# Designing a minibinder for a LAGLIDADG homing endonuclease domain

The surface this binder covers is a stretch of β-strands rich in tyrosines and basic residues, bordered by helices and loops that expose hydrophobic patches. It belongs to a homing endonuclease LAGLIDADG domain-containing protein from unclassified Candidatus Omnitrophota. All structures and outcomes here come from computation, not measurement.

Target sequence: MKKALDLNREILNKLYWQDNLSLPKIARRYELDVSSVLKRMKKYNIARRNFSESSYVASDFKPKFNIKAVLNFEEEKLKIAGIMLYWAEGCKKVSGVDFVNSDPLMIKMFLEFLRRICGIDESRLRVYLYTHENSNIDNLKLFWSNVTDISLKQFIKPYIRRSNLNLSNRKMPHGLIHIRYYDKRLLETILNWVEEYISSLQNKIHGQVPKRSNGTDCVKTQRLAERQTVKAGEFRGALISG

Starting design, a 73-residue minibinder with three helices: MEELFEKVEDEIKAELSKAFDALDKNGNDKAAIREINRLKNLHDILQQAKVDLEEIGEEKFIEIMREVLREVQ

Predicted complex (target, then binder):
Amino acid sequence: MKKALDLNREILNKLYWQDNLSLPKIARRYELDVSSVLKRMKKYNIARRNFSESSYVASDFKPKFNIKAVLNFEEEKLKIAGIMLYWAEGCKKVSGVDFVNSDPLMIKMFLEFLRRICGIDESRLRVYLYTHENSNIDNLKLFWSNVTDISLKQFIKPYIRRSNLNLSNRKMPHGLIHIRYYDKRLLETILNWVEEYISSLQNKIHGQVPKRSNGTDCVKTQRLAERQTVKAGEFRGALISG
Amino acid sequence: MEELFEKVEDEIKAELSKAFDALDKNGNDKAAIREINRLKNLHDILQQAKVDLEEIGEEKFIEIMREVLREVQ
């Protein structure tokens, strides 16, 4: 039976629009990649549920940040550090800023960038703790709240994993957190700054037309950070993941 | 409304757990990585809507929650 050949326009439209199945679930049913199902959506001219455009993330909302217009020398250095941290450790294919790390100093530096350069709204920051079930969740929340100066009310319900109980406590004594700021325009601003900086270096060295940089996928960065060992006072691979 | 929010968030986390389990078995599982990215984006949208509830109103928030749930299933 050729399930891929069975996924015609009428069936795909019914599954997606009438049965309300997601594209990944349709792909699994027909033993296809999601990209293959998406290509058929386009070929058959089947409108997607424009979720990101049908939600409040469309252009009707004002930006929830205020970029500092004039930077002194130290602020220029902080801006470069912040955008490079995001390029290395931030999620690029999401609807907002999402920076992931287990190192308190890297989290503090990224937050300093957001607060001093980007002019973010403190009340909109969220912390998402990712840890294992052997961890004392309340103590970890308190630790990160003190490190970040973010209220416990702004902590998202933690994700607790079961599969790496003994190793996780020793490798990441404070767990892994995401600093999230839900503003797509800020994410785009940060990524554009990365592109501009890389382009300026390429133009000076090679005289080439700038190319877009995708950086490391945050899923791979998060997984690598979880598996790496970092001792107090020693830094290896933890600053460069992916 | 709180009940629906928790249902949607729990569904996302259940699917994330499955995708992470697949990635744990095969570190180069590109389908699992794409699924994780998709689910993280859905979770971001859900949480962003909650942050913006006063601006968007309850009717829009419920609409967004139902749309996210549809994409998770």

The binder's helix 2 runs across the site, from target V219 past R180 and Y182 to F61. Helix 1 lies along target Y128, K157 and R161, while helix 3 reaches target F51. Each candidate is made from, and compared with, the best design so far, called the incumbent.

## 1. K40F

With K40F in helix 2, computed binding goes down. The lysine hydrogen-bonds to target Q222, which a phenylalanine side chain cannot do. That loss may be the cause, although the candidate cannot be placed reliably on the target.

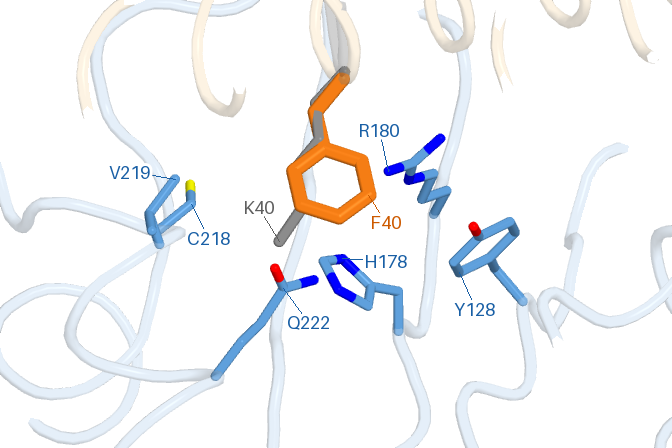
K40F near target R180, C218 and Q222, with the old side chain gray, the new one orange and target residues blue. Dashes in these pictures mark polar contacts in a single prediction; only those that persist from model to model count as bonds in the text.

## 2. R38Q

R38Q, also in helix 2, comes out behind in the prediction. The arginine rests against target P24, which the shorter glutamine may fail to reach. No dependable model of the new complex is available to check this.

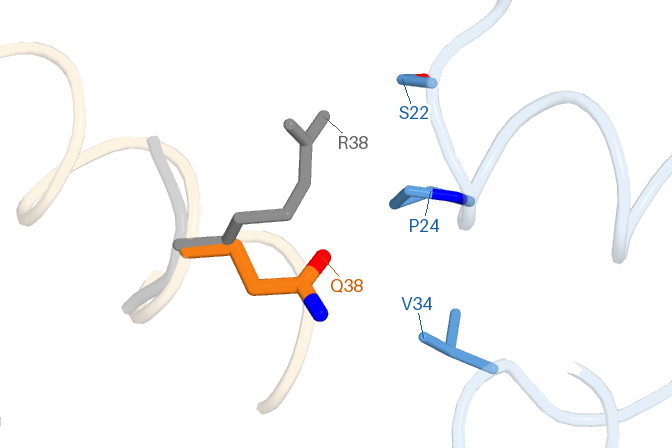
R38Q overlaid on the earlier pose, beside target S22, P24 and V34.

## 3. E9L

The helix 1 mutation E9L is predicted to destabilize the complex. The glutamate only grazes target I156, and the candidate's placement is uncertain, so the contacts do not explain the result.

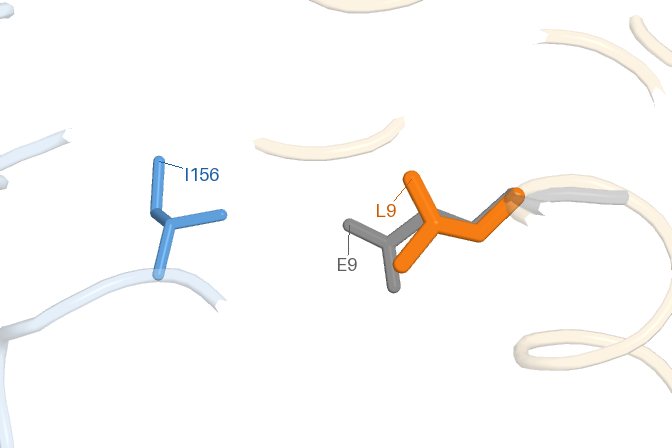
E9L overlaid on the earlier pose, beside target I156.

## 4. D10H

Computed binding falls with D10H in helix 1. The aspartate makes marginal contact with target K157, and the histidine variant has no well-defined binding mode. Removing a negative charge near that lysine plausibly costs some attraction. The starting design remains the incumbent.

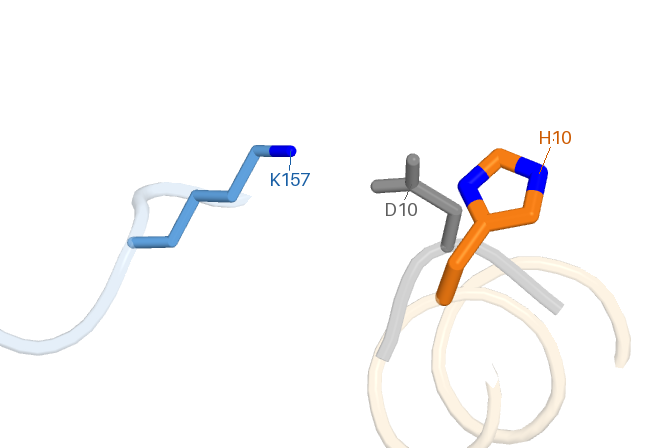
D10H next to target K157.

## 5. Q47H

Q47H in helix 2 comes out ahead in the prediction and is carried forward. Both side chains lie against target I156 and Y182, but the flat histidine ring may fit this hydrophobic and aromatic pair better.

Elsewhere, binder K13 gains a hydrogen bond to the backbone of target P158, and binder D21 gains a salt bridge with target R161. Binder N37 loses its hydrogen bond to target D217, and binder R70 its packing against target R49.

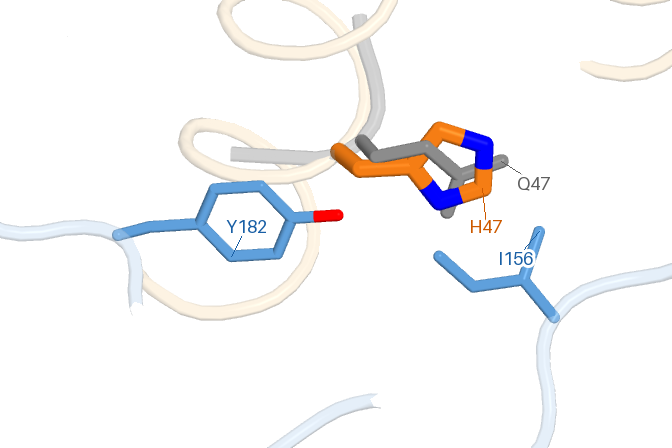
Q47H with target I156 and Y182.

## 6. I36W

I36W in helix 2 sends computed binding sharply down and is discarded. The isoleucine makes a hydrophobic contact with target V219, whereas the tryptophan variant finds no convincing placement. The much larger ring may be hard to accommodate as this incumbent sits on the target.

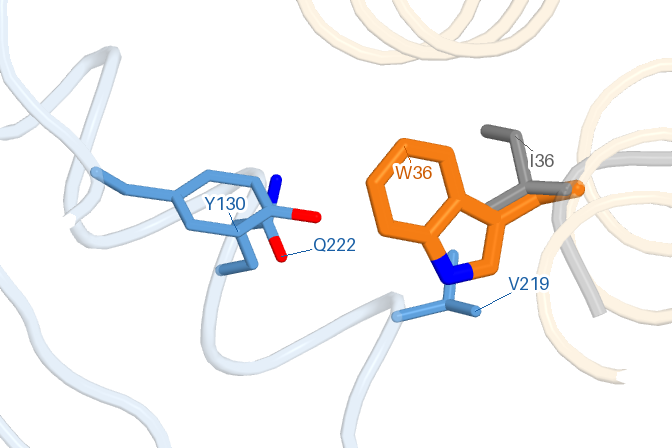
I36W overlaid on the earlier pose, near target Y130, V219 and Q222.

## 7. K13V

K13V in helix 1 is predicted to stabilize the complex greatly, and it joins Q47H in the incumbent. The lysine touches target Y128 and Y159 and hydrogen-bonds to the target backbone at K157 and P158. Valine keeps only the Y159 contact.

Meanwhile, binder F20 gains packing against target Y159 and binder E9 against target K157, although binder D21 loses its salt bridge to target R161. A compact nonpolar residue may let the helix settle against the strand without the cost of stripping water from a charge. Hydrogen bonds alone do not make a residue worth keeping.

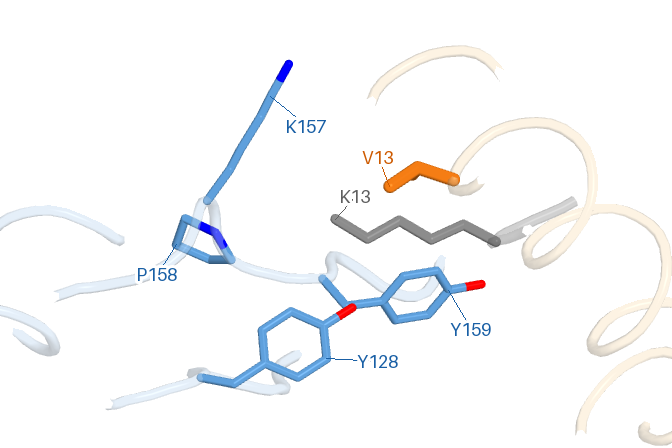
K13V among target Y128, K157, P158 and Y159.

## 8. E9Q

E9Q leaves computed binding about level, so the incumbent stays. The binder shifts on the target, but glutamine lies against target K157 as glutamate does. Together with E9L, this suggests that polarity matters more than charge here, though the two mutations have different backgrounds.

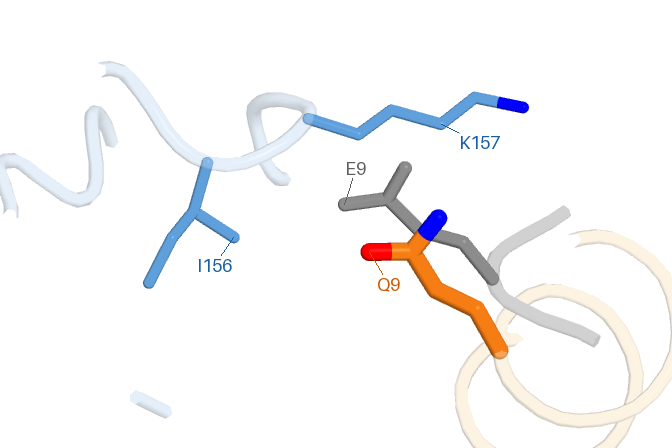
E9Q beside target I156 and K157.

## 9. S17Y

S17Y in helix 1 comes out roughly even in the prediction and is not kept. Serine hydrogen-bonds to target R162. Tyrosine instead leans on target Y159 and I160 and hydrogen-bonds to the latter's backbone, while binder D21 loses a salt bridge with target R162. The gains and losses appear to cancel.

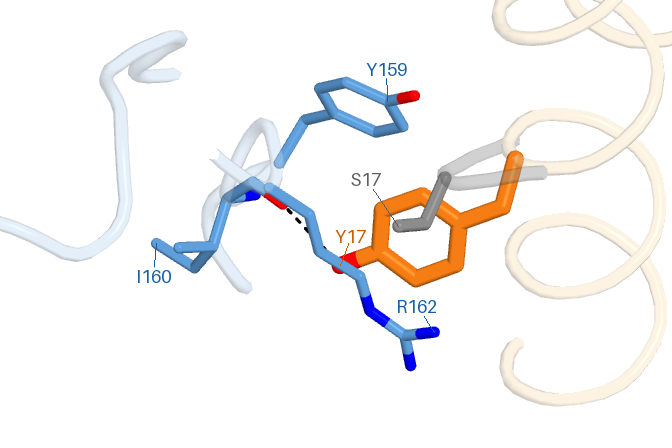
S17Y with target Y159, I160 and R162.

## 10. F20K

Computed binding goes down with F20K in helix 1, so the phenylalanine stays. Its ring nestles among target Y130, Y159 and R161, of which lysine retains only Y159. The salt bridge from binder D21 to target R162 also disappears. A flexible cation is probably a poor match for tyrosine rings beside an arginine.

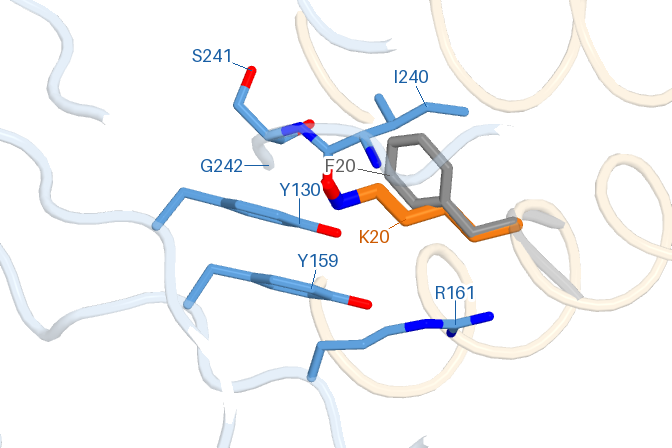
F20K near target Y130, Y159 and R161, with the old binder overlaid on the new pose.

## 11. I36W on a different background

I36W, now made alongside both Q47H and K13V, is predicted to stabilize the complex and enters the incumbent. Where isoleucine meets target V219, tryptophan spreads across target C218, V219 and Q222.

Binder F20 also reaches target Q222, and target R223 gains a hydrogen bond with the backbone of binder L23 and a salt bridge with binder D24. Binder E9 and L42 lose their packing against target K157 and F51, respectively.

Only K13V separates this candidate from candidate 6, so the effect of tryptophan depends on position 13. Perhaps valine seats the binder in a way that leaves room for the ring.

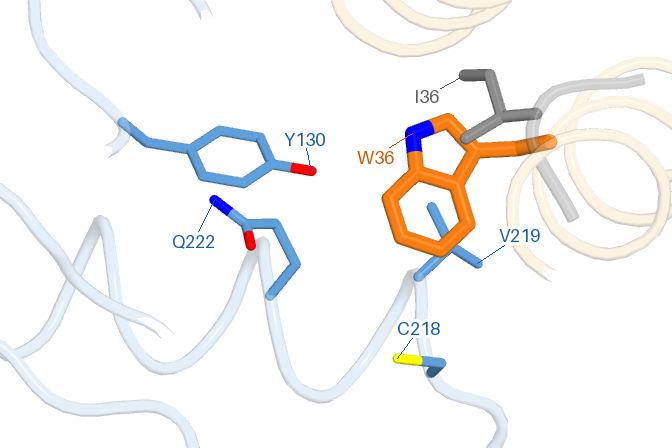
I36W among target Y130, C218, V219 and Q222.

## 12. D10E

D10E comes out far behind in the prediction. In the incumbent, the aspartate forms a salt bridge with target K157, which glutamate hardly contacts. Binder F20, L23 and W36 lose contacts with target R161, R223 and Q222, respectively, and binder K18 and R70 approach target arginines. Since the charge is unchanged, the extra methylene probably upsets the geometry of the bridge and, with it, the wider fit.

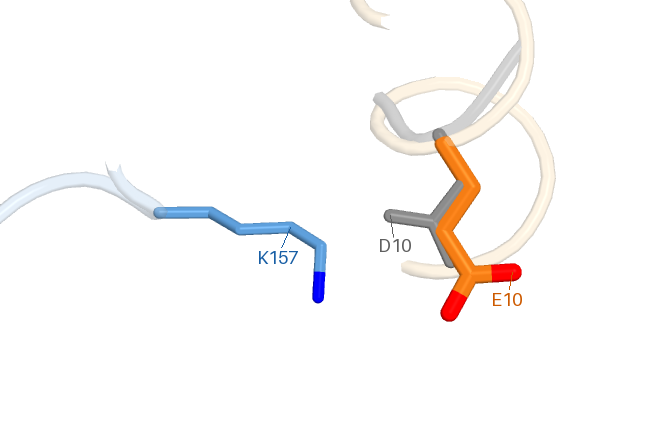
D10E beside target K157, with the old binder overlaid on the new pose.

## 13. V51P

V51P is predicted to destabilize the complex severely. Valine sits against target R124, R126 and Y182, and the candidate yields no trustworthy complex. Proline lacks a backbone amide hydrogen, so it likely distorts helix 2 as well as disturbing that packing.

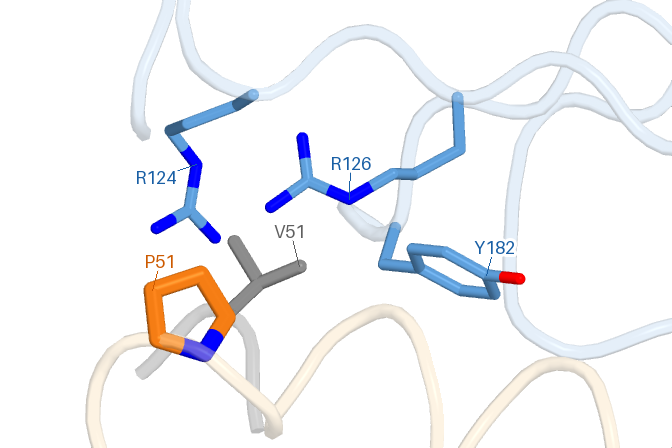
V51P overlaid on the earlier pose, near target R124, R126 and Y182.

## 14. E67W

With E67W in helix 3, computed binding is essentially unchanged. Glutamate rests on target F51, whereas tryptophan merely brushes target R49. Binder K40 also trades packing against target R180 for target V94. The large ring seems to find little to grip, and it is not adopted.

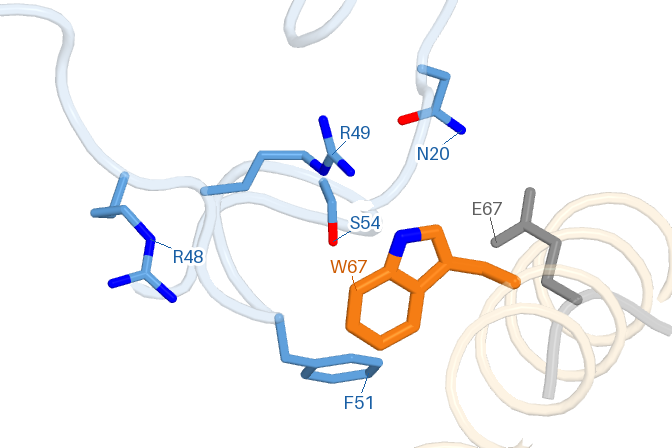
E67W near target R49, F51 and S54.

## 15. E67V

E67V roughly ties with the incumbent in the prediction and does not replace it. Valine keeps the contact with target F51 and adds target S54, while binder K40 loses its packing against target R180. Position 67 appears to tolerate quite different side chains.

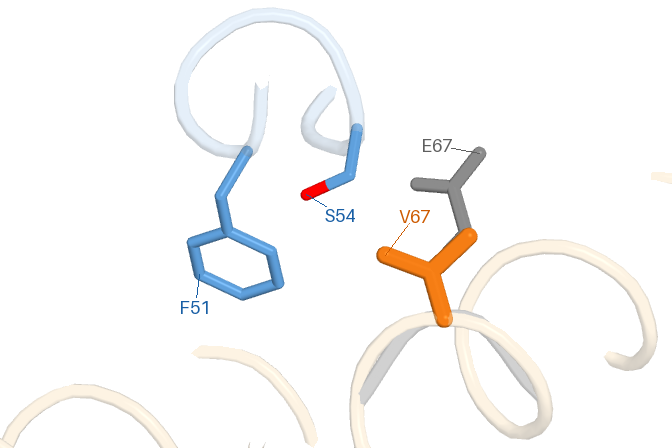
E67V beside target F51 and S54, with the old binder overlaid on the new pose.

## 16. K40M

K40M drives computed binding steeply down. In the incumbent, the lysine forms a salt bridge with target D98 and lies against target C218 and R180, despite the arginine's like charge. Methionine makes only glancing contacts. Binder F20 loses target Y130 and Y159, and binder W36 loses target Q222, which new contacts by binder D21 and L23 do not offset. Taken with K40F, this suggests that the site needs lysine's charged, hydrogen-bonding tip.

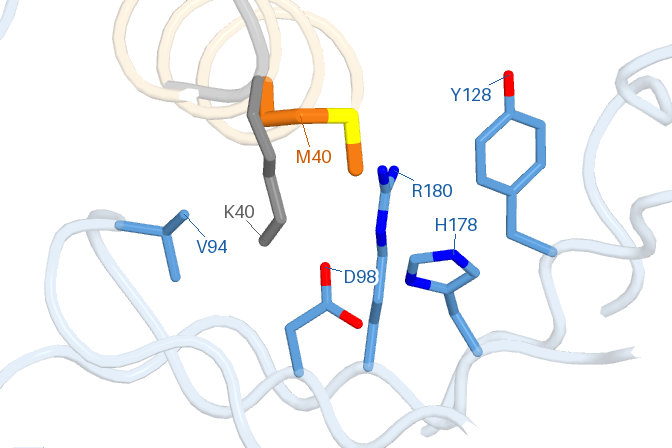
K40M near target V94, D98 and R180, with the old binder overlaid on the new pose.

## The resulting design

The best design carries K13V, I36W and Q47H. It comes out far ahead of the start in the prediction, and its interface is modelled with confidence.

Final sequence: MEELFEKVEDEIVAELSKAFDALDKNGNDKAAIREWNRLKNLHDILHQAKVDLEEIGEEKFIEIMREVLREVQ

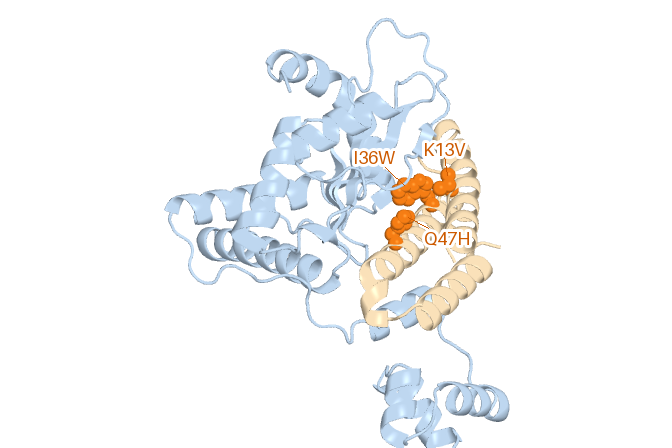
The whole final complex, with the target pale blue, the binder pale orange and the side chains changed by K13V, I36W and Q47H as orange spheres.

## What this target wants from a binder

The predictions favor nonpolar and ring-shaped side chains on the target's tyrosine-rich face: a compact valine at binder position 13 against target Y159, an aromatic ring at 20 against target Y130 and Y159, and histidine at 47 against target I156 and Y182. Tryptophan at binder position 36 suits the patch around target V219, provided V13 is present.

They also favor precisely placed charges, with binder D10 paired to target K157 and binder K40 to target D98. Binder V51 supplies a small hydrophobic contact beside target Y182. In the model, binder H43, D44, Q48 and D52 add polar links to target R180, Y182 and R124, though no mutation tests them. Binder positions 17 and 67 appear more forgiving.

The predictions argue against lengthening or neutralizing binder D10, shortening R38 to glutamine, placing nonpolar residues at 9 or 40, using lysine at 13 or 20, and interrupting helix 2 with proline.